# Shaping a minibinder against a Paenibacillus acetyltransferase

Our target is a GNAT family N-acetyltransferase from Paenibacillus, or possibly one domain of it. Enzymes of this family typically move an acetyl group from acetyl-CoA onto an amine.

Here is the target sequence: MQIQNENGRFFVANDGKDLAEITYSLDKEAGELVIDHTRVSEELRGQGTGQELVRAVVDKARNENLKIVPVCSYAAHQFEKHPEYKDVLSGNTGGRA

And here is our starting design, a minibinder of 93 residues: SEEEEELELEMEKVKTVEQLKRVIRRNIRIIRRRGRKRRLPFKLYVYFRQYKRMMRRAGLLNPENQKELSELEKEILELIEEAQKRDADEEYD

The site covers strands of the target, including S25 to D27, E32, V34 and D36 to V40, together with nearby helix and loop residues such as E29, R45 and V71 to Y74.

Every structure and every effect on binding here is a presumably sensible guess by a computer model, and none has been measured. In each round, a script makes one or more replacements in the best binder so far, which we call the parent sequence.

## Round 1: R38P, K43V and E90R

For R38P, K43V and E90R together, the model expects binding to fall. The binder loses positive charges in a loop and in helix 3, and a charge in its tail is reversed. The starting design cannot be placed reliably on the target, and neither can this variant, so we have no contacts to explain the result.

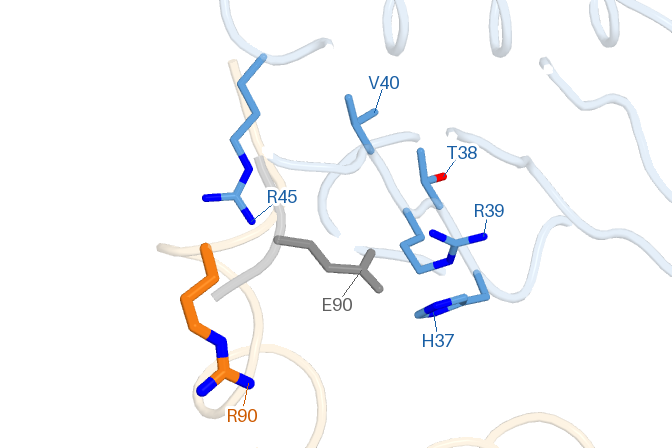
E90R, with the old side chain in gray, the new one in orange, and target residues H37 to V40 and R45 in blue. Dashes in these pictures mark polar contacts in a single prediction; only those that persist from model to model count as bonds in the text.

## Round 2: Y45L, R49K and D87Y

The variant with Y45L, R49K and D87Y is predicted to bind less tightly than the parent sequence. Helix 3 trades a ring for leucine and an arginine for lysine, while helix 4 trades an acid for a ring. With the placement still uncertain, we cannot single out a cause.

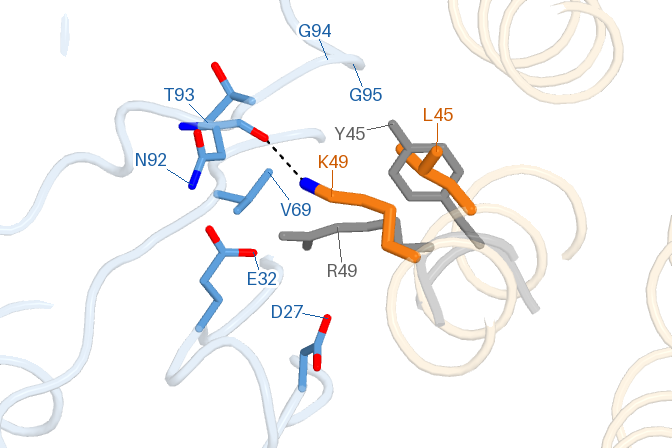
R49K and Y45L, shown with target residues including D27, E32, V69 and N92.

## Round 3: R49Y

For the R49Y variant, predicted binding probably deteriorates. Here helix 3 loses a flexible, positive side chain and nothing else changes. The charge may matter, but there is no dependable pose to show us a partner for it.

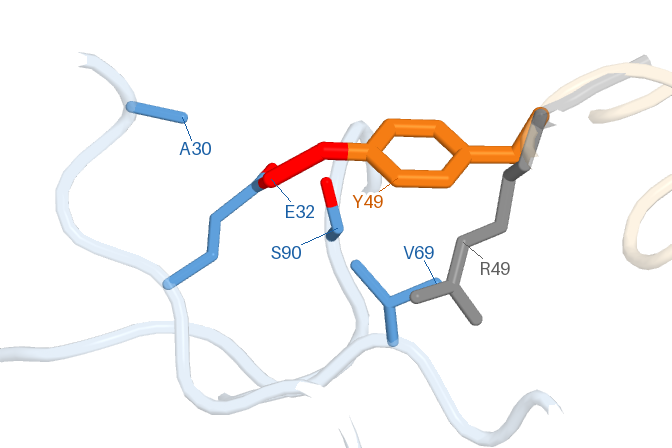
R49Y, with the old binder laid onto the new pose and target residues A30, E32, V69 and S90.

## Round 4: Q84R

The computed binding outlook for Q84R is likely negative. A neutral amide on helix 4 becomes longer and positively charged. The binder still finds no settled position, so the reason stays open.

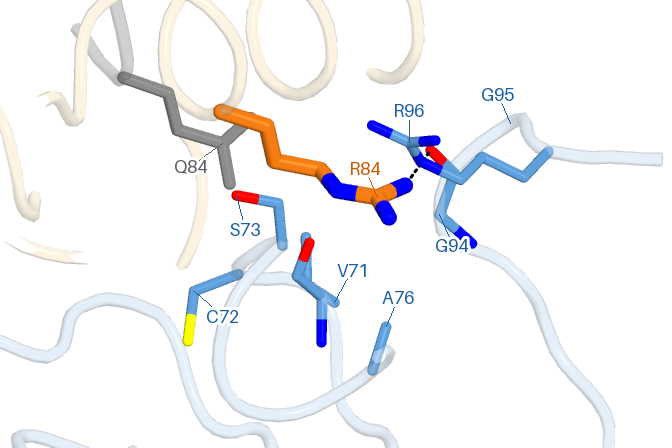
Q84R, shown with target residues including V71, C72, S73 and R96.

## Round 5: R49F

Basically, R49F pushes predicted binding downward. Phenylalanine lacks tyrosine's hydroxyl, yet both rings lose to arginine. Even without trustworthy contacts, that suggests the trouble lies in giving up arginine.

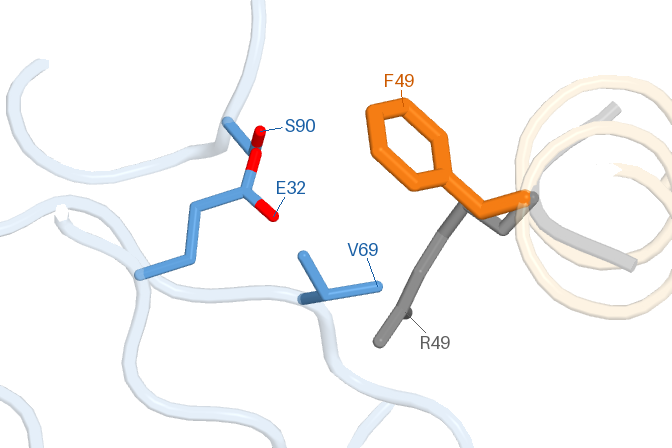
R49F, with the old binder laid onto the new pose and target residues E32, V69 and S90.

## Round 6: L77F

For L77F, the model expects binding to hold. This helix 4 position stays hydrophobic, which may be why the replacement is tolerated, although the pose remains unresolved. We keep leucine.

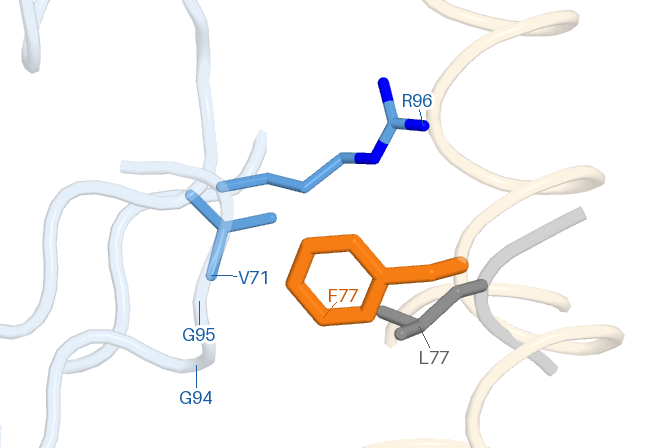
L77F, shown with target residues V71, G94, G95 and R96.

## Round 7: E91G

The E91G variant is predicted to hold the target less tightly than the parent sequence. Glycine removes a negative charge and generally makes a tail more flexible, but we have no reliable interface on which to judge either effect.

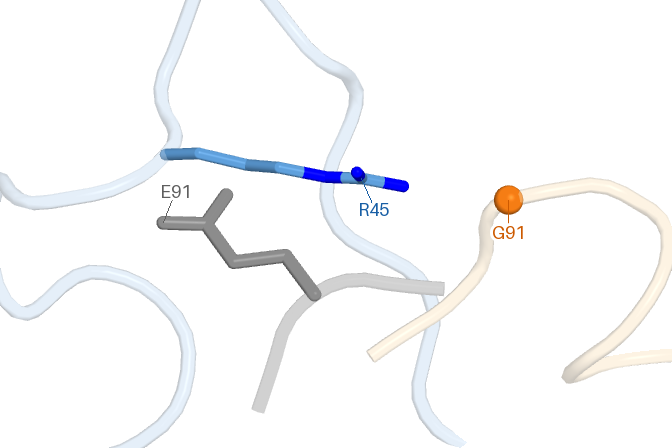
E91G, with the old binder laid onto the new pose and target residue R45.

## Round 8: D87Y, E91R and D93Y

With D87Y, E91R and D93Y, modelled binding probably weakens. Three acids near the binder's end give way to two rings and a positive charge. The docking is again too uncertain to tell us why this fares worse.

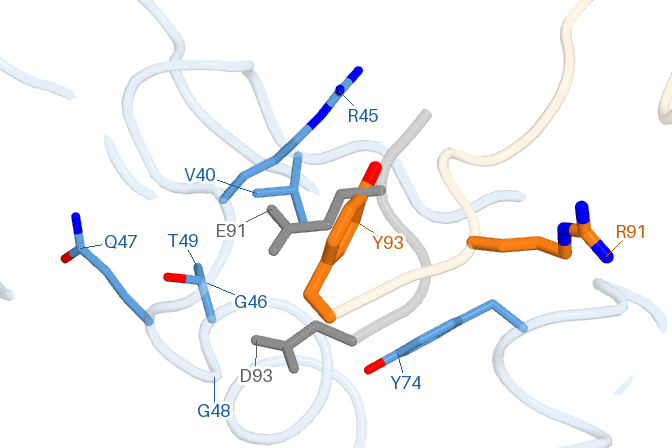
D93Y and E91R, shown with target residues including V40, R45, Q47 and Y74.

## Round 9: F42H, V46G and Q84Y

For F42H, V46G and Q84Y, the predicted outlook is likely negative. Helix 3 loses hydrophobic surface and takes on a glycine, which tends to destabilize helices, while helix 4 gains a ring. Any of these could contribute, and no firm pose separates them. Our parent sequence is still the starting design.

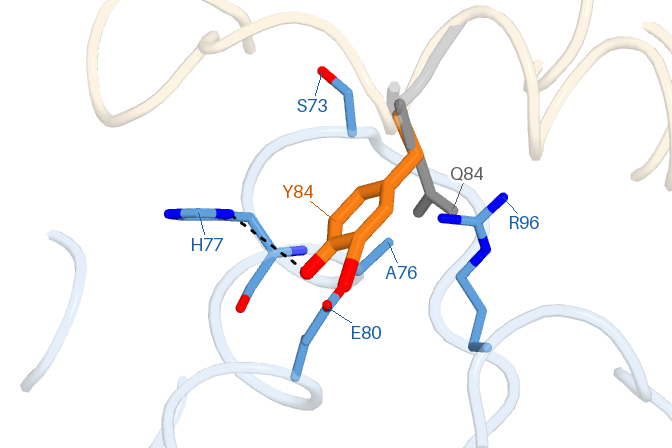
Q84Y, with the old binder laid onto the new pose and target residues S73, A76, H77, E80 and R96.

## Round 10: Y92E

Put simply, Y92E sends computed binding downward. An already acidic tail exchanges its aromatic residue for another acid. We lack a credible pose to explain the loss, and tyrosine stays.

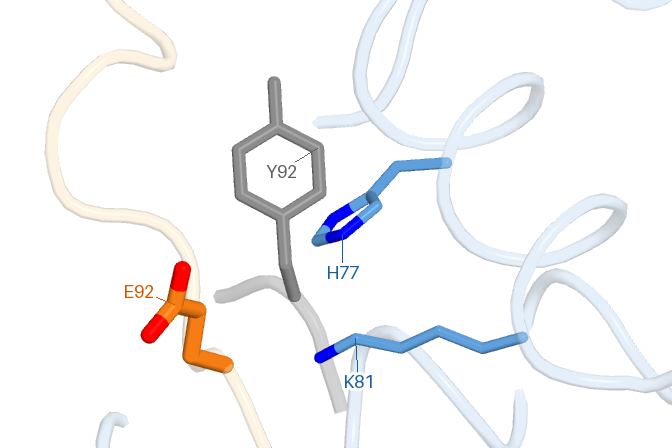
Y92E, with the old binder laid onto the new pose and target residues H77 and K81.

## Round 11: V46M

For V46M, the model expects binding to rise sharply. Now we have a well-defined complex to read. From helix 3, the binder's M46 rests against the target's S25, D27 and V34.

Why might methionine suit this spot? Valine is short and branches close to the backbone, whereas methionine is longer, more flexible and more comfortable in a helix. It plausibly reaches across to the target's strands and molds itself to them, which neither valine nor the glycine of round 9 could do. This variant becomes the parent sequence.

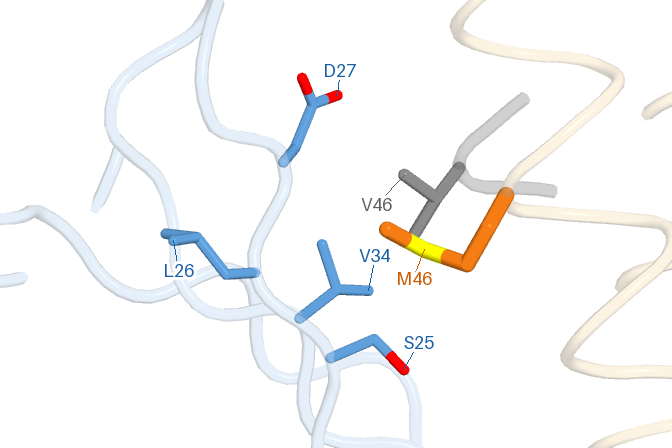
V46M, shown with target residues S25, L26, D27 and V34.

## Round 12: Q84Y

The Q84Y variant is predicted to bind less tightly than its parent. The binder's Q84 hydrogen bonds to the target's H37 and the backbone of T38, and leans on C72. Tyrosine instead hydrogen bonds to the target's D36 and lies against D36 and H37. Farther along, the binder's D89 loses its salt bridge to the target's R45. The ring may be too bulky to preserve the surrounding arrangement, and we leave it behind.

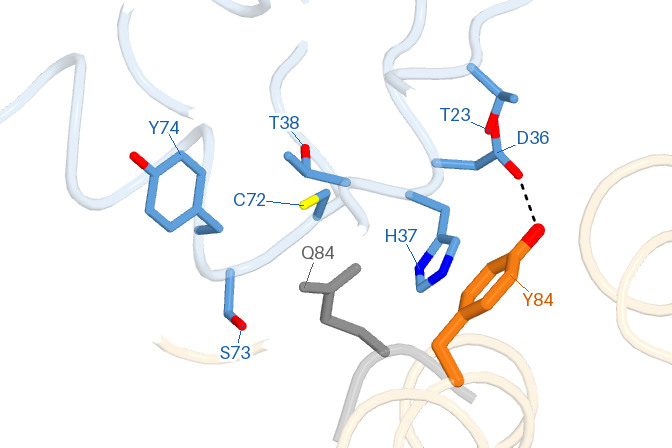
Q84Y, shown with target residues including D36, H37, T38 and C72.

## Round 13: Q84N, E90Y and D93Q

For the variant with Q84N, E90Y and D93Q, predicted binding probably improves, and by a large margin. The shorter amide at binder position 84 keeps a hydrogen bond to the target's H37, settles against that residue, and bonds to the backbone of D36. Its earlier contacts with the target's T38 and C72 go.

In the binder's tail, E90 has no lasting partner, and Y90 only grazes the target's T38, R39, R45, C72 and Y74. D93Q actually gives up contact with the target's Y74 and a salt bridge to K81. The fit of N84 is therefore a tempting explanation, but the replacements arrive together and none can claim the credit alone. All three go into the parent sequence.

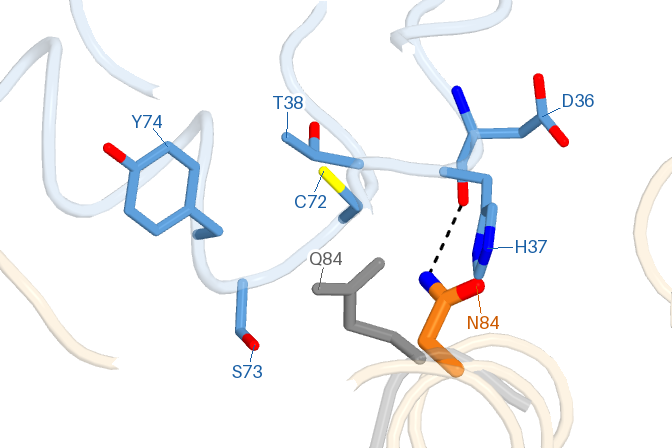
Q84N, shown with target residues D36 to T38 and C72 to Y74.

## Round 14: R57K, N84E and Y92A

The modelled outlook for R57K, N84E and Y92A is likely to be strongly negative. The binder's R57 forms a salt bridge with the target's E29, which lysine scarcely reaches. E84 leaves the target's D36 and H37 for C72, S73 and R96. At binder position 92, faint contact with the target's S73 and Y74 becomes faint contact with V40 and R45.

The binder's L77 also comes away from the target's V71, and its D89 loses a backbone hydrogen bond with the target's R45. The disturbance looks widespread, and we keep none of these replacements.

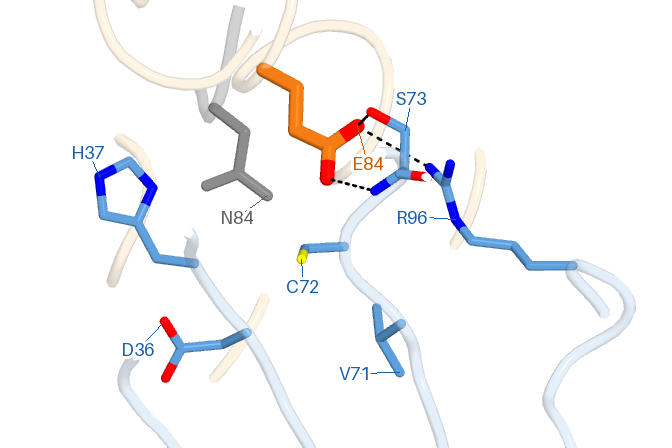
N84E, shown with target residues D36, H37, V71, C72, S73 and R96.

## Round 15: D87L

Basically, D87L moves expected binding downward. Both aspartate and leucine sit against the target's H37, so the greasier side chain gains no new partner. Meanwhile, the backbone hydrogen bond between the binder's D89 and the target's R45 disappears. Aspartate may help position the start of the tail, and it stays.

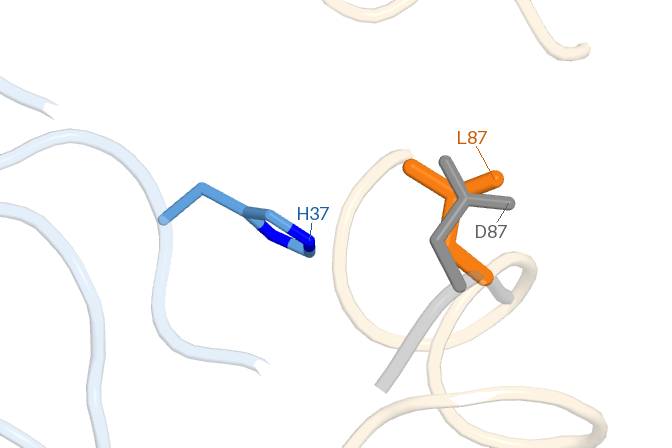
D87L, shown with target residue H37.

## Round 16: R53F, E81D and D89R

For R53F, E81D and D89R, the model expects binding to fall steeply. The binder's R53 makes salt bridges with the target's D27 and E29, whereas phenylalanine keeps only the packing against E29. D89R loses the backbone hydrogen bond with the target's R45 and merely brushes R39, another positive residue.

E81D does turn a glancing contact with the target's S73 into a salt bridge with R96. Presumably the losses outweigh that gain, though we cannot divide the blame. The parent sequence stands.

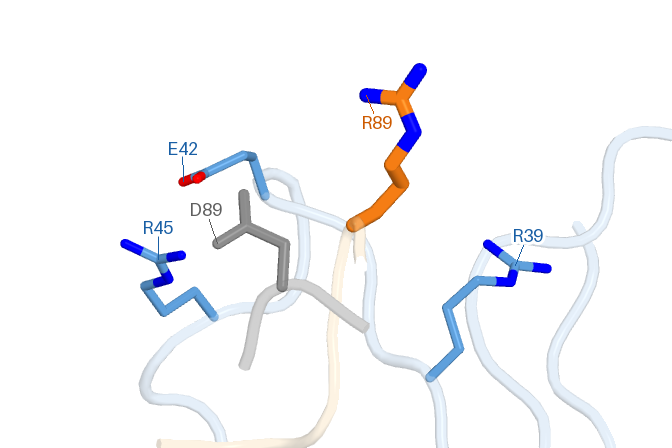
D89R, shown with target residues R39, E42 and R45.

## Round 17: N84E

With N84E alone, the binder is predicted to bind far less tightly than the parent sequence. As in round 14, glutamate abandons the hydrogen bonds to the target's D36 backbone and H37. It instead touches the target's C72, hydrogen bonds to S73 and forms a salt bridge with R96. The binder's E81 also meets that arginine, while its Y45 loses contact with the target's V34.

So this replacement is enough for a large predicted loss, despite its attractive new contacts. One reading is that a negative charge sits poorly near the target's D36 and turns toward R96, disturbing the fit. We keep asparagine.

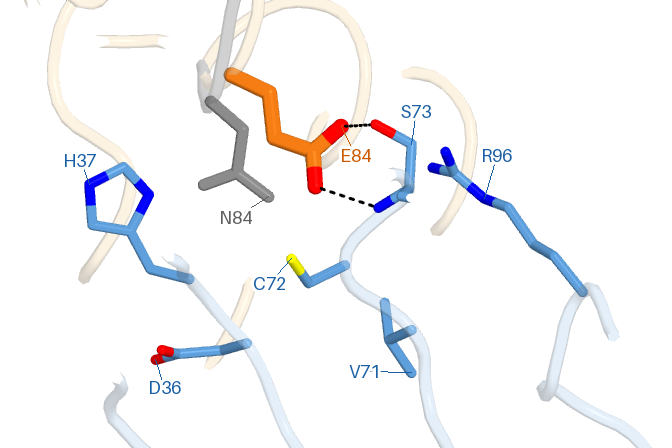
N84E on its own, shown with target residues D36, H37, V71, C72, S73 and R96.

## Round 18: F42Y

The predicted outlook for F42Y is likely neutral. The binder's F42 lies across the target's S25, V34 and D36, while tyrosine lies against D36 and H37. The binder's R49 gains contact with the target's V34, but its R38 comes close to the target's R39, a like charge. These changes may roughly cancel, and phenylalanine stays.

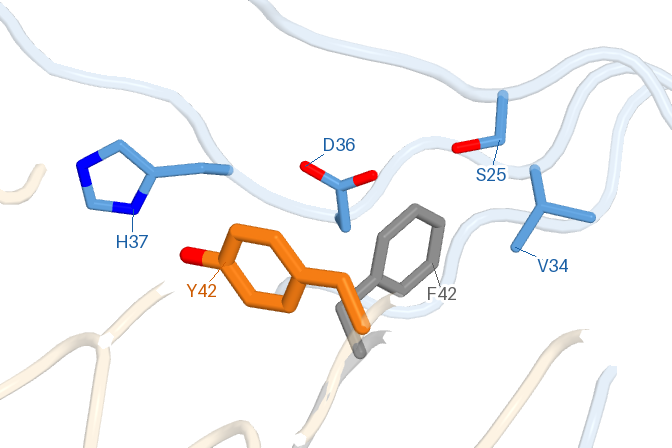
F42Y, shown with target residues S25, V34, D36 and H37.

## What this target wants from a binder

Our best design is the one from round 13, carrying V46M, Q84N, E90Y and D93Q. It is predicted to bind far better than the start, with a confidently modelled interface.

Here is its sequence: SEEEEELELEMEKVKTVEQLKRVIRRNIRIIRRRGRKRRLPFKLYMYFRQYKRMMRRAGLLNPENQKELSELEKEILELIEEANKRDADYEYQ

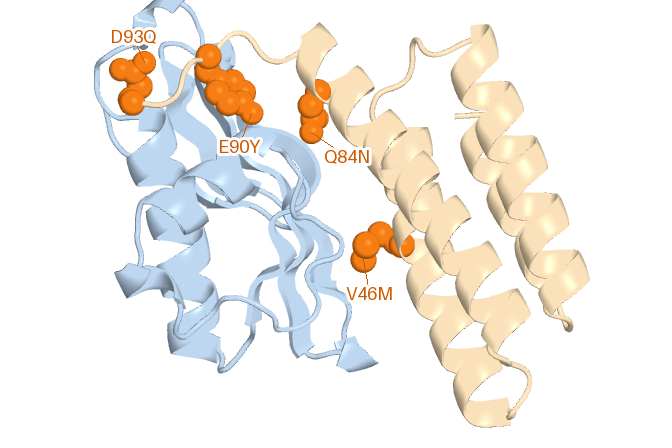
The whole final complex, with the target in pale blue, the binder in pale orange and side chains that differ from the start as orange spheres.

The predictions favor a hydrophobic center on the binder. F42, Y45 and M46 gather around the target's V34, while Y45, L77 and I80 cover its V71. The clearest single lesson is the long, flexible methionine at position 46, while position 42 accepts either phenylalanine or tyrosine.

Beside that center, they favor arginines at binder positions 49, 53 and 57, facing the acidic patch of the target's D27, E29 and E32. On helix 4, they favor a small neutral amide at position 84, bonding to the target's D36 backbone and H37. The binder's R38 and D87 also rest against that histidine, and its D89 ties the tail to the target's R45.

The predictions argue against an acid or a bulky side chain at binder position 84, and against leucine at 87. They also discourage replacing those three arginines, although that evidence comes from combined replacements or uncertain poses. Above all, they favor preserving this network over trading parts of it for a salt bridge to the target's R96.